# A nanobody against an Acinetobacter single-stranded DNA-binding protein

A tryptophan, the only one in the target's sequence, sat on a β-strand at the site this nanobody (VHH) was modeled to occupy. The target was a single-stranded DNA-binding protein from an unclassified Acinetobacter, possibly just one domain of it.

Target sequence: MIEALVSGKMLAKPTQKEGKNKKPFVLARVTAQSHNEDSVTVSVIAFNEDAQETLLKLDKGDLVSIAGKASPKLWEDLKGEKHSSLDLVANRVLTVFDATATNSQKAEGANV

Starting nanobody: EVQLVESGGGLVQAGGSLRLSCVASGIKYGFHNHAWYRQPPGNERDWVATIFSDDVLQADSVKGRFTVSRDNAKNTLYLQMNSLEPEDTATYYCWDDVWDIWGQGTLVTVSS

Residues are numbered sequentially along each chain, without an antibody numbering scheme. All structures and binding effects here were computed, and none was tested experimentally.

At the start, the binder's CDR1 lay against that tryptophan, target W75, and its neighbor E76. In CDR2, binder F52 rested on the strands carrying target S43, I45 and D87, while L57 met target F47. In CDR3, binder D97 formed a salt bridge with target R29. Each mutant was compared with its parent, the best design up to that point.

## The CDR3 edge and CDR1

The mutant carrying D100->Q was predicted to bind the target more tightly and became the parent. In CDR3, the aspartate had only grazed target K17, whereas the glutamine packed against target T15. A longer, uncharged side chain may have settled more easily on this edge.

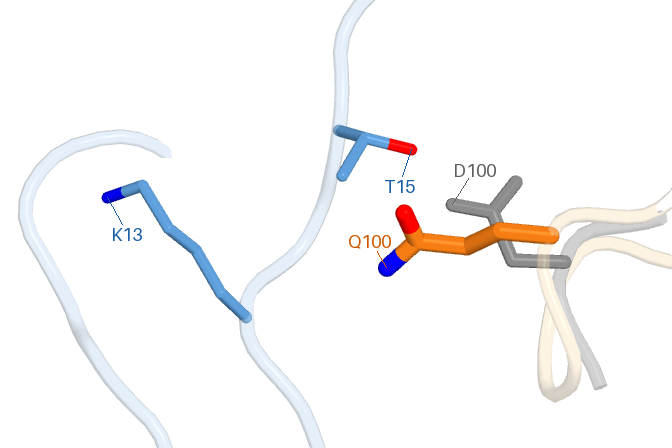
D100->Q near target K13 and T15, with the old binder overlaid on the new pose, the old side chain in gray, the new in orange and target residues in blue. Each close-up shows one of several predicted models, with close polar atoms joined by dashes; some don't hold up in repeat predictions, and the text doesn't count them.

Our calculations indicated that F31->S, N33->Y and F52->A together strongly disfavored complex formation. Binder F31 and N33 had only brushed target W75 and S43, but F52 had covered target L27, S43, V44, I45, D87 and L88. The mutant could not be placed reliably. Losing that broad ring was a plausible cause, though it was not tested alone.

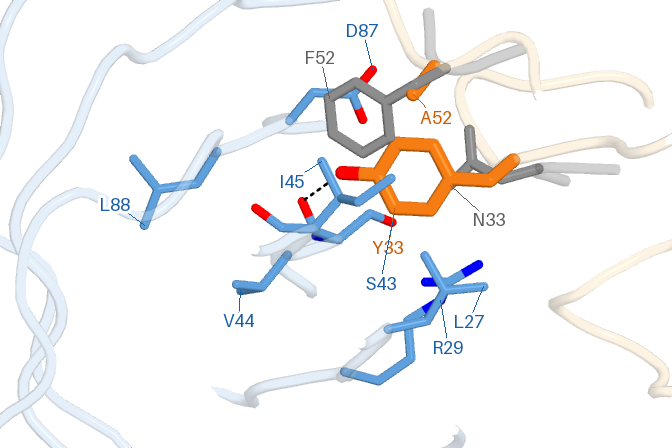
N33->Y and F52->A, shown with target L27, R29, S43, V44, I45, D87 and L88.

With Y29->N, F31->I and V98->L, the binder was expected to grip the target more tightly, and all three were carried forward. In CDR3, valine had barely reached target R29, while the longer leucine packed on T41. In CDR1, N29 gained light contact with target L74 to E76, and I31 had no steady partner. Binder I27 and H32 also settled against target W75 and K73, so the credit could not be assigned to one substitution.

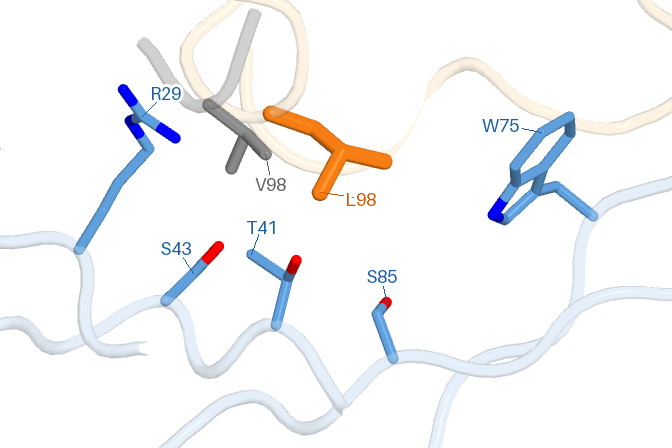
V98->L among target R29, T41, S43, W75 and S85, with the old binder overlaid on the new pose.

## CDR2 and the central strands

For G30->T, F52->Y and D97->F, predicted affinity went down, and the parent stayed. The tyrosine hydrogen-bonded to the backbone of target S43 but lacked the phenylalanine's packing on L27 and V44. Binder F97 left target R29 for F25, L27 and I45. In CDR1, T30 made no steady contact, and I27 and K28 lost their hold on target W75 and E76. The new hydrogen bond apparently did not offset these losses.

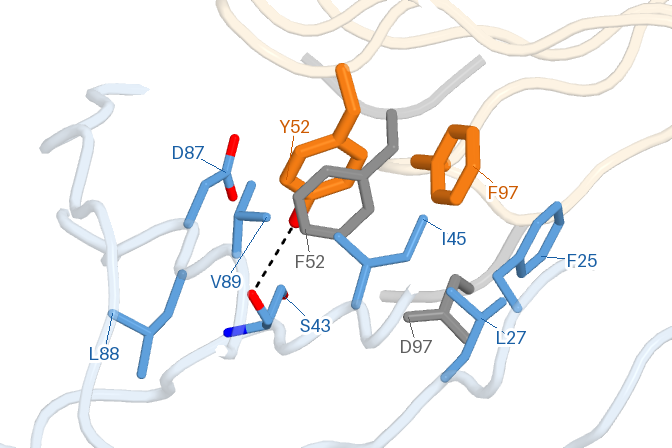
F52->Y and D97->F with target F25, L27, S43, I45, D87, L88 and V89.

The combination of K28->Y, F52->L and D97->E was predicted to bind far more loosely and was discarded. It altered the binder's contacts with target E76, the central strands and R29 all at once. No dependable pose emerged, so the new side chains could not be judged individually.

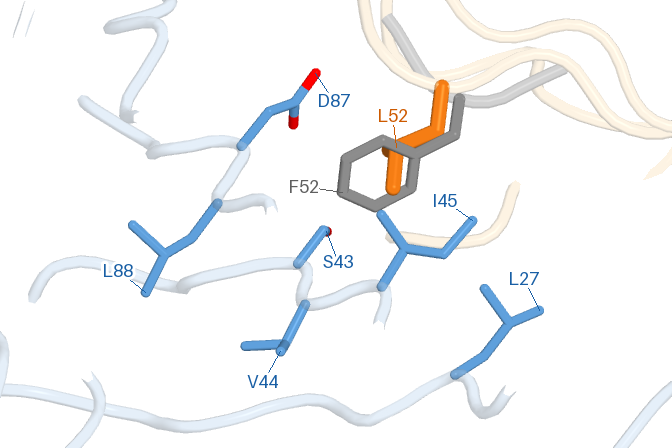
F52->L beside target L27, S43, V44, I45, D87 and L88.

Calculations indicated that D55->Y favored complex formation, and this mutant became the parent. The CDR2 aspartate had scarcely touched target F47, whereas the tyrosine packed on both F47 and V89. Framework residues Y37 and W47 also shifted from target K23 toward K17. Because the substitution came alone, the gain was its own, probably from covering a hydrophobic patch that a carboxylate suited poorly.

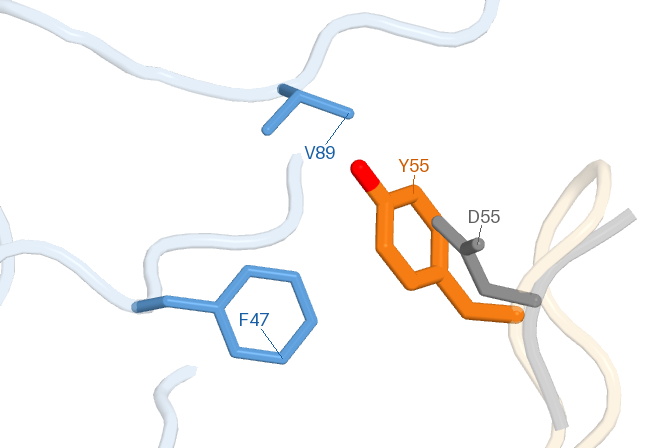
D55->Y next to target F47 and V89.

Once F52->L, Q58->H and W99->M were made, the modeled grip was looser than the parent's. Leucine kept target I45 and D87 but no longer packed on L27, S43 or V44, suggesting that it covered too little of the sheet. Binder H58 lost the backbone hydrogen bond to target K20, while M99 still packed on target W75, as the tryptophan had.

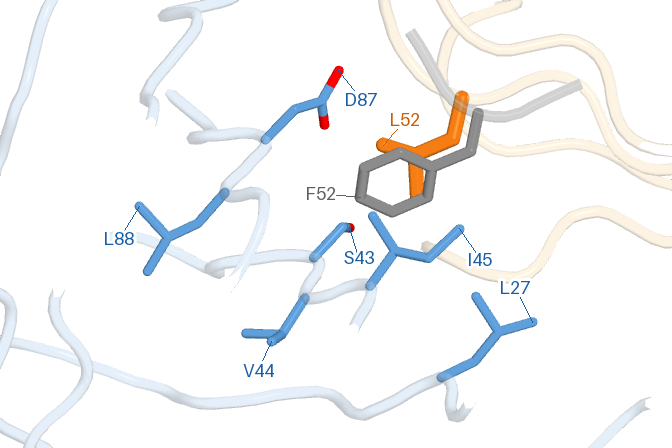
F52->L with target L27, S43, V44, I45, D87 and L88.

For F52->Y with L57->A, predicted affinity fell sharply. Tyrosine again bonded to the backbone of target S43 while giving up packing on L27 and V44. Binder L57 had packed on target F25 and F47, but alanine only skimmed P24 and F25, and framework contacts with target K17 and G19 disappeared. Weakening two neighboring hydrophobic contacts probably explained the size of the drop.

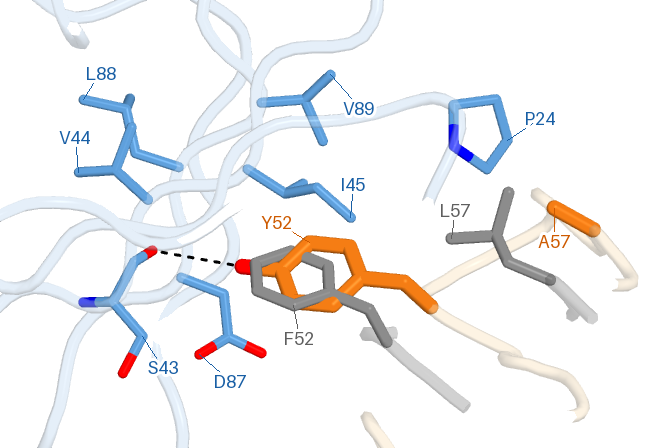
F52->Y and L57->A with target P24, S43, V44, I45, D87, L88 and V89.

## The rim around target W75 and F47

The mutant with G26->F and I27->N was predicted to bind much like the parent, which was retained. Both CDR1 positions had only skirted the target near E76. The phenylalanine still barely reached it, and the asparagine found no steady partner. Binder D97 formed a salt bridge with target R29, but L98 came off target T41, with no net benefit.

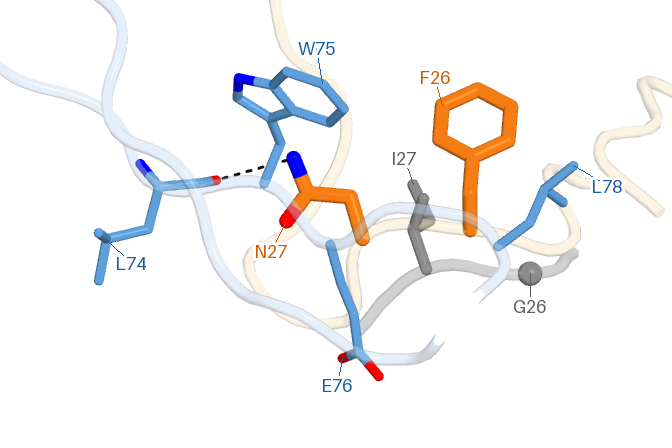
I27->N and G26->F near target L74, W75, E76 and L78.

By our calculations, Y55->R with L98->Y was neutral toward complex formation, and neither was kept. Arginine still packed on target F47, as its long side chain allows, but lost V89. Binder Y98 retained target T41 and W75 and added S85. Either both substitutions were tolerated or a loss and a gain canceled.

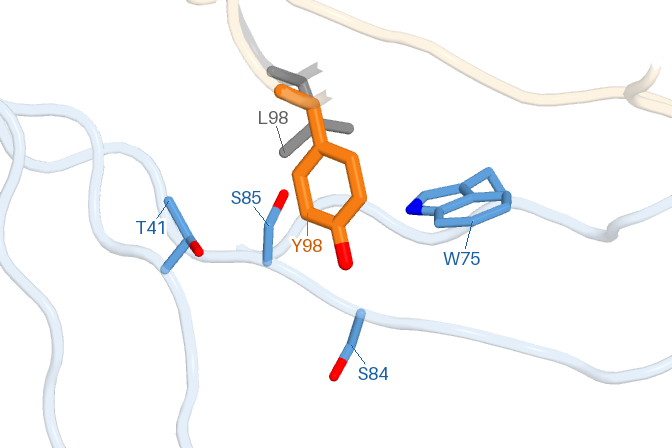
L98->Y with target T41, W75, S84 and S85.

With Y55->T and L57->K in place, the binder was expected to hold the target far more loosely. The short threonine hardly reached target F47 and lost V89. Lysine still lay on target F25 and F47 but brought a charge to that aromatic surface, which may have been costly. Binder W47, Q58 and D60 also lost contacts with target G19, K20 and K22.

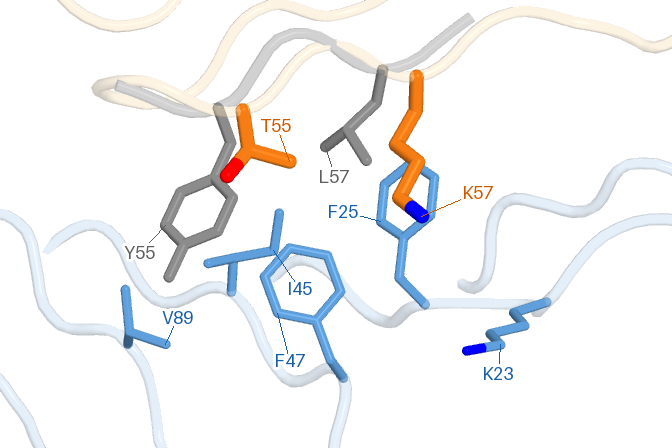
L57->K and Y55->T with target K23, F25, I45, F47 and V89.

For I27->S, F52->L and L57->I, computed affinity dropped steeply. Leucine at 52 again packed only on target I45 and D87. Isoleucine kept target F25 and F47, though its different branching may have fitted less well. Binder S27 had no steady contact, K28 stopped packing on target E76, and contacts with target G19 and K20 were lost.

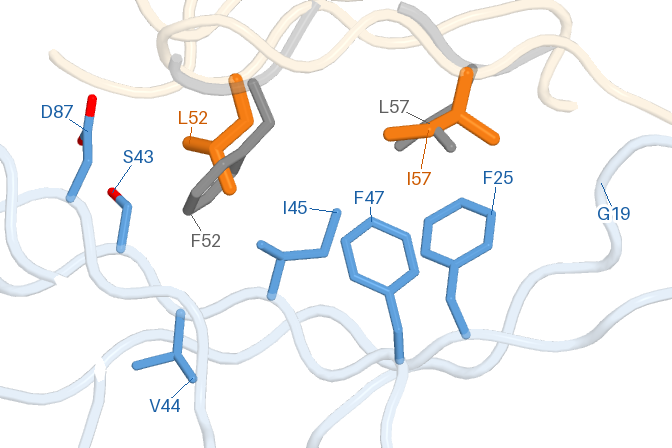
F52->L and L57->I with target G19, F25, S43, V44, I45, F47 and D87.

The pair L57->Y and W99->N was predicted to bind much more loosely than the parent. The new tyrosine packed on target F25, I45 and F47, but binder Y55 lost its packing on F47 and V89, suggesting that the two rings competed for room. In CDR3, the small polar N99 barely reached target W75, removing a second hydrophobic contact.

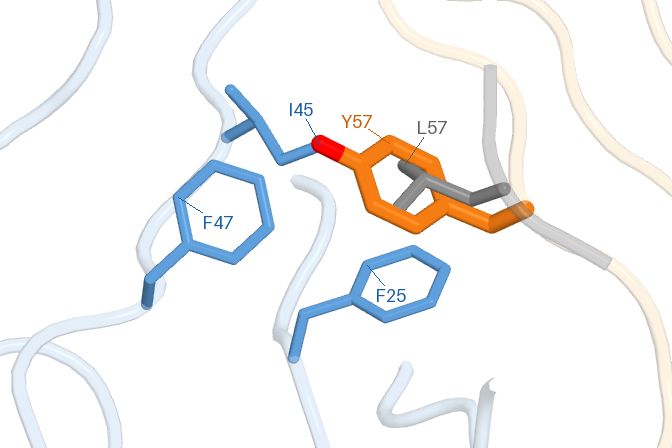
L57->Y against target F25, I45 and F47.

## CDR3 and the loops around it

Calculations indicated that I31->F, which restored the starting residue, was neutral toward complex formation, so I31 stayed. Neither side chain held a steady target contact. This suggested that position 31 had contributed little to the earlier predicted gain from the mutant that introduced it.

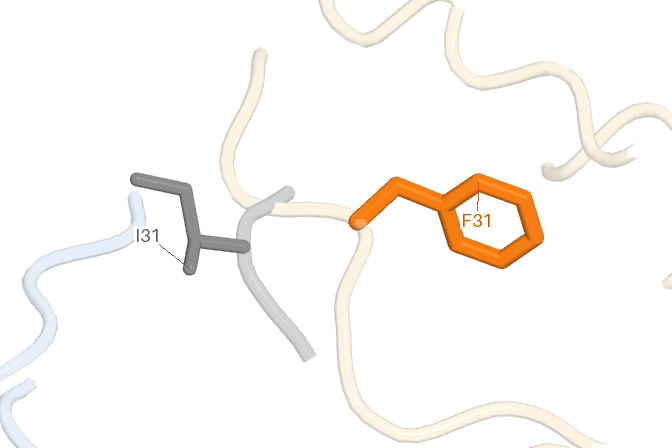
I31->F with the old binder overlaid on the new pose and no target residue close enough to draw.

After D97->F and W99->L, the binder was expected to grip more tightly, and this mutant became the parent. The aspartate had packed only on target R29, while the phenylalanine spread across L27, A28, R29 and S43. Leucine preserved the packing on target W75, binder V2 joined it there, and binder N29 hydrogen-bonded to target E76. D97->F had earlier appeared in a mutant predicted to be weaker, so its value seemed to depend on its neighbors, perhaps on keeping F52.

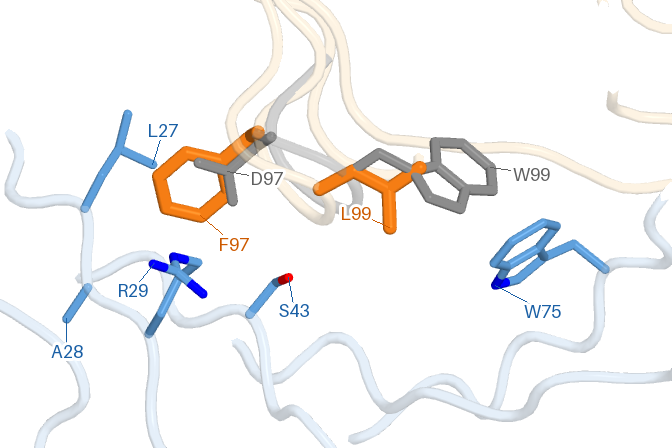
D97->F and W99->L with target L27, A28, R29, S43 and W75.

For G30->W, S53->G and D54->E, predicted affinity stayed flat, and the parent was kept. Binder W30 and E54 had no steady target contacts. Glycine removed the hydrogen bond from binder S53 to target D87, while binder N29 rearranged its bonds along target L74 to E76. The serine's bond therefore seemed dispensable, at least in this combination.

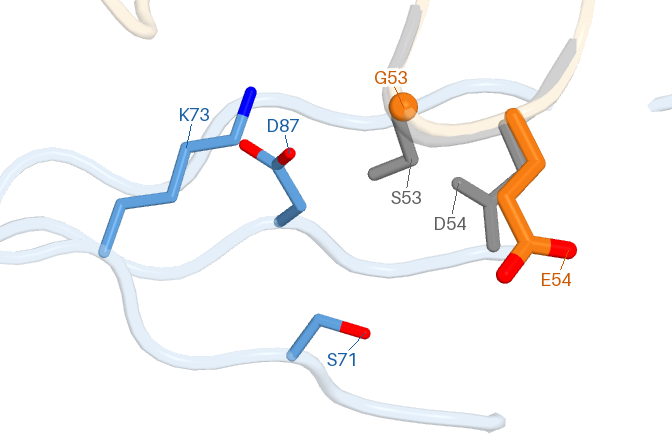
S53->G and D54->E near target S71, K73 and D87.

The H34->A mutant was predicted to bind about as well as the parent and was not adopted. Neither residue at this CDR1 position made steady contact with the target. Binder K28 lost its salt bridge to target E76 without an evident penalty.

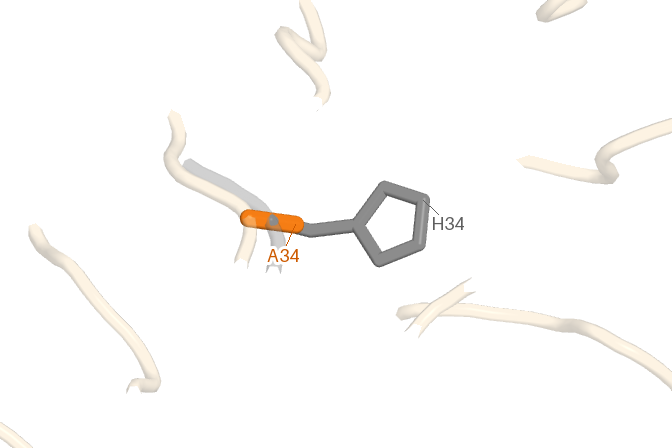
H34->A, with no target residue near enough to be shown.

Our calculations indicated that D54->E with Q58->Y was neutral toward complex formation, leaving the parent in place. Position 54 remained without a steady partner, and the tyrosine only brushed target E18 to K20, as the glutamine had. The added bulk apparently found nothing to pack against.

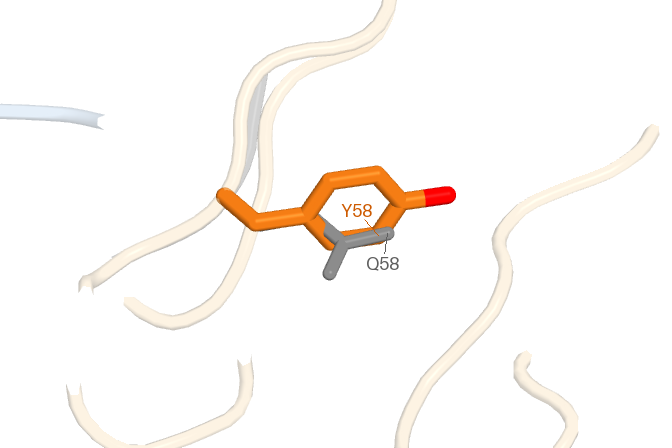
Q58->Y, with no target residue within drawing range.

## The assembled interface

The best design carried Y29->N, F31->I, D55->Y, D97->F, V98->L, W99->L and D100->Q. It had a confidently modeled interface and was predicted to bind far better than the starting nanobody.

Final nanobody: EVQLVESGGGLVQAGGSLRLSCVASGIKNGIHNHAWYRQPPGNERDWVATIFSDYVLQADSVKGRFTVSRDNAKNTLYLQMNSLEPEDTATYYCWDFLLQIWGQGTLVTVSS

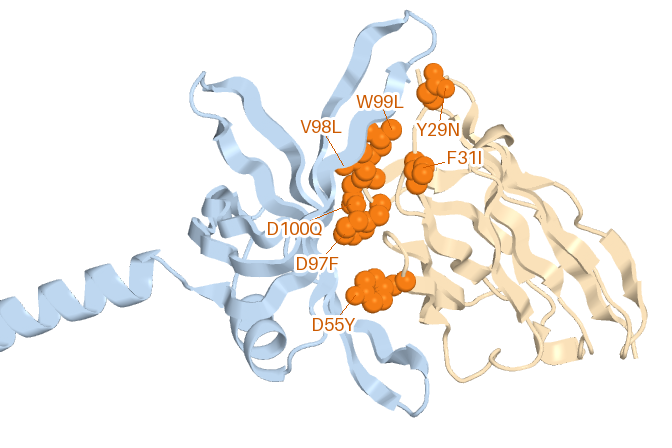
The whole final complex, with the target in pale blue, the binder in pale orange and side chains that differ from the start as orange spheres.

The predictions favored hydrophobic coverage of the target's strands, centered on CDR2. They favored phenylalanine at binder 52, over target L27 and S43 to I45, and leucine at 57, against target F25 and F47. Every mutant that replaced either fared worse, although neither position was changed alone. At 55 they favored a side chain long enough to cover target F47, with tyrosine giving an isolated gain and arginine tolerated in one pairing.

In CDR3, the models favored phenylalanine at 97 together with leucine at 99, covering target L27 to R29 and W75. Leucine or tyrosine at 98 reached target T41 and W75, and glutamine was preferred to aspartate at 100. CDR1 supplied hydrogen bonds to target E76, while substitutions at binder 26, 31, 34 and 54 offered no evident gain.

The predictions argued against shrinking F52 or adding a hydroxyl to it, against shrinking, charging or reshaping L57, and against short polar residues at 55 and 99.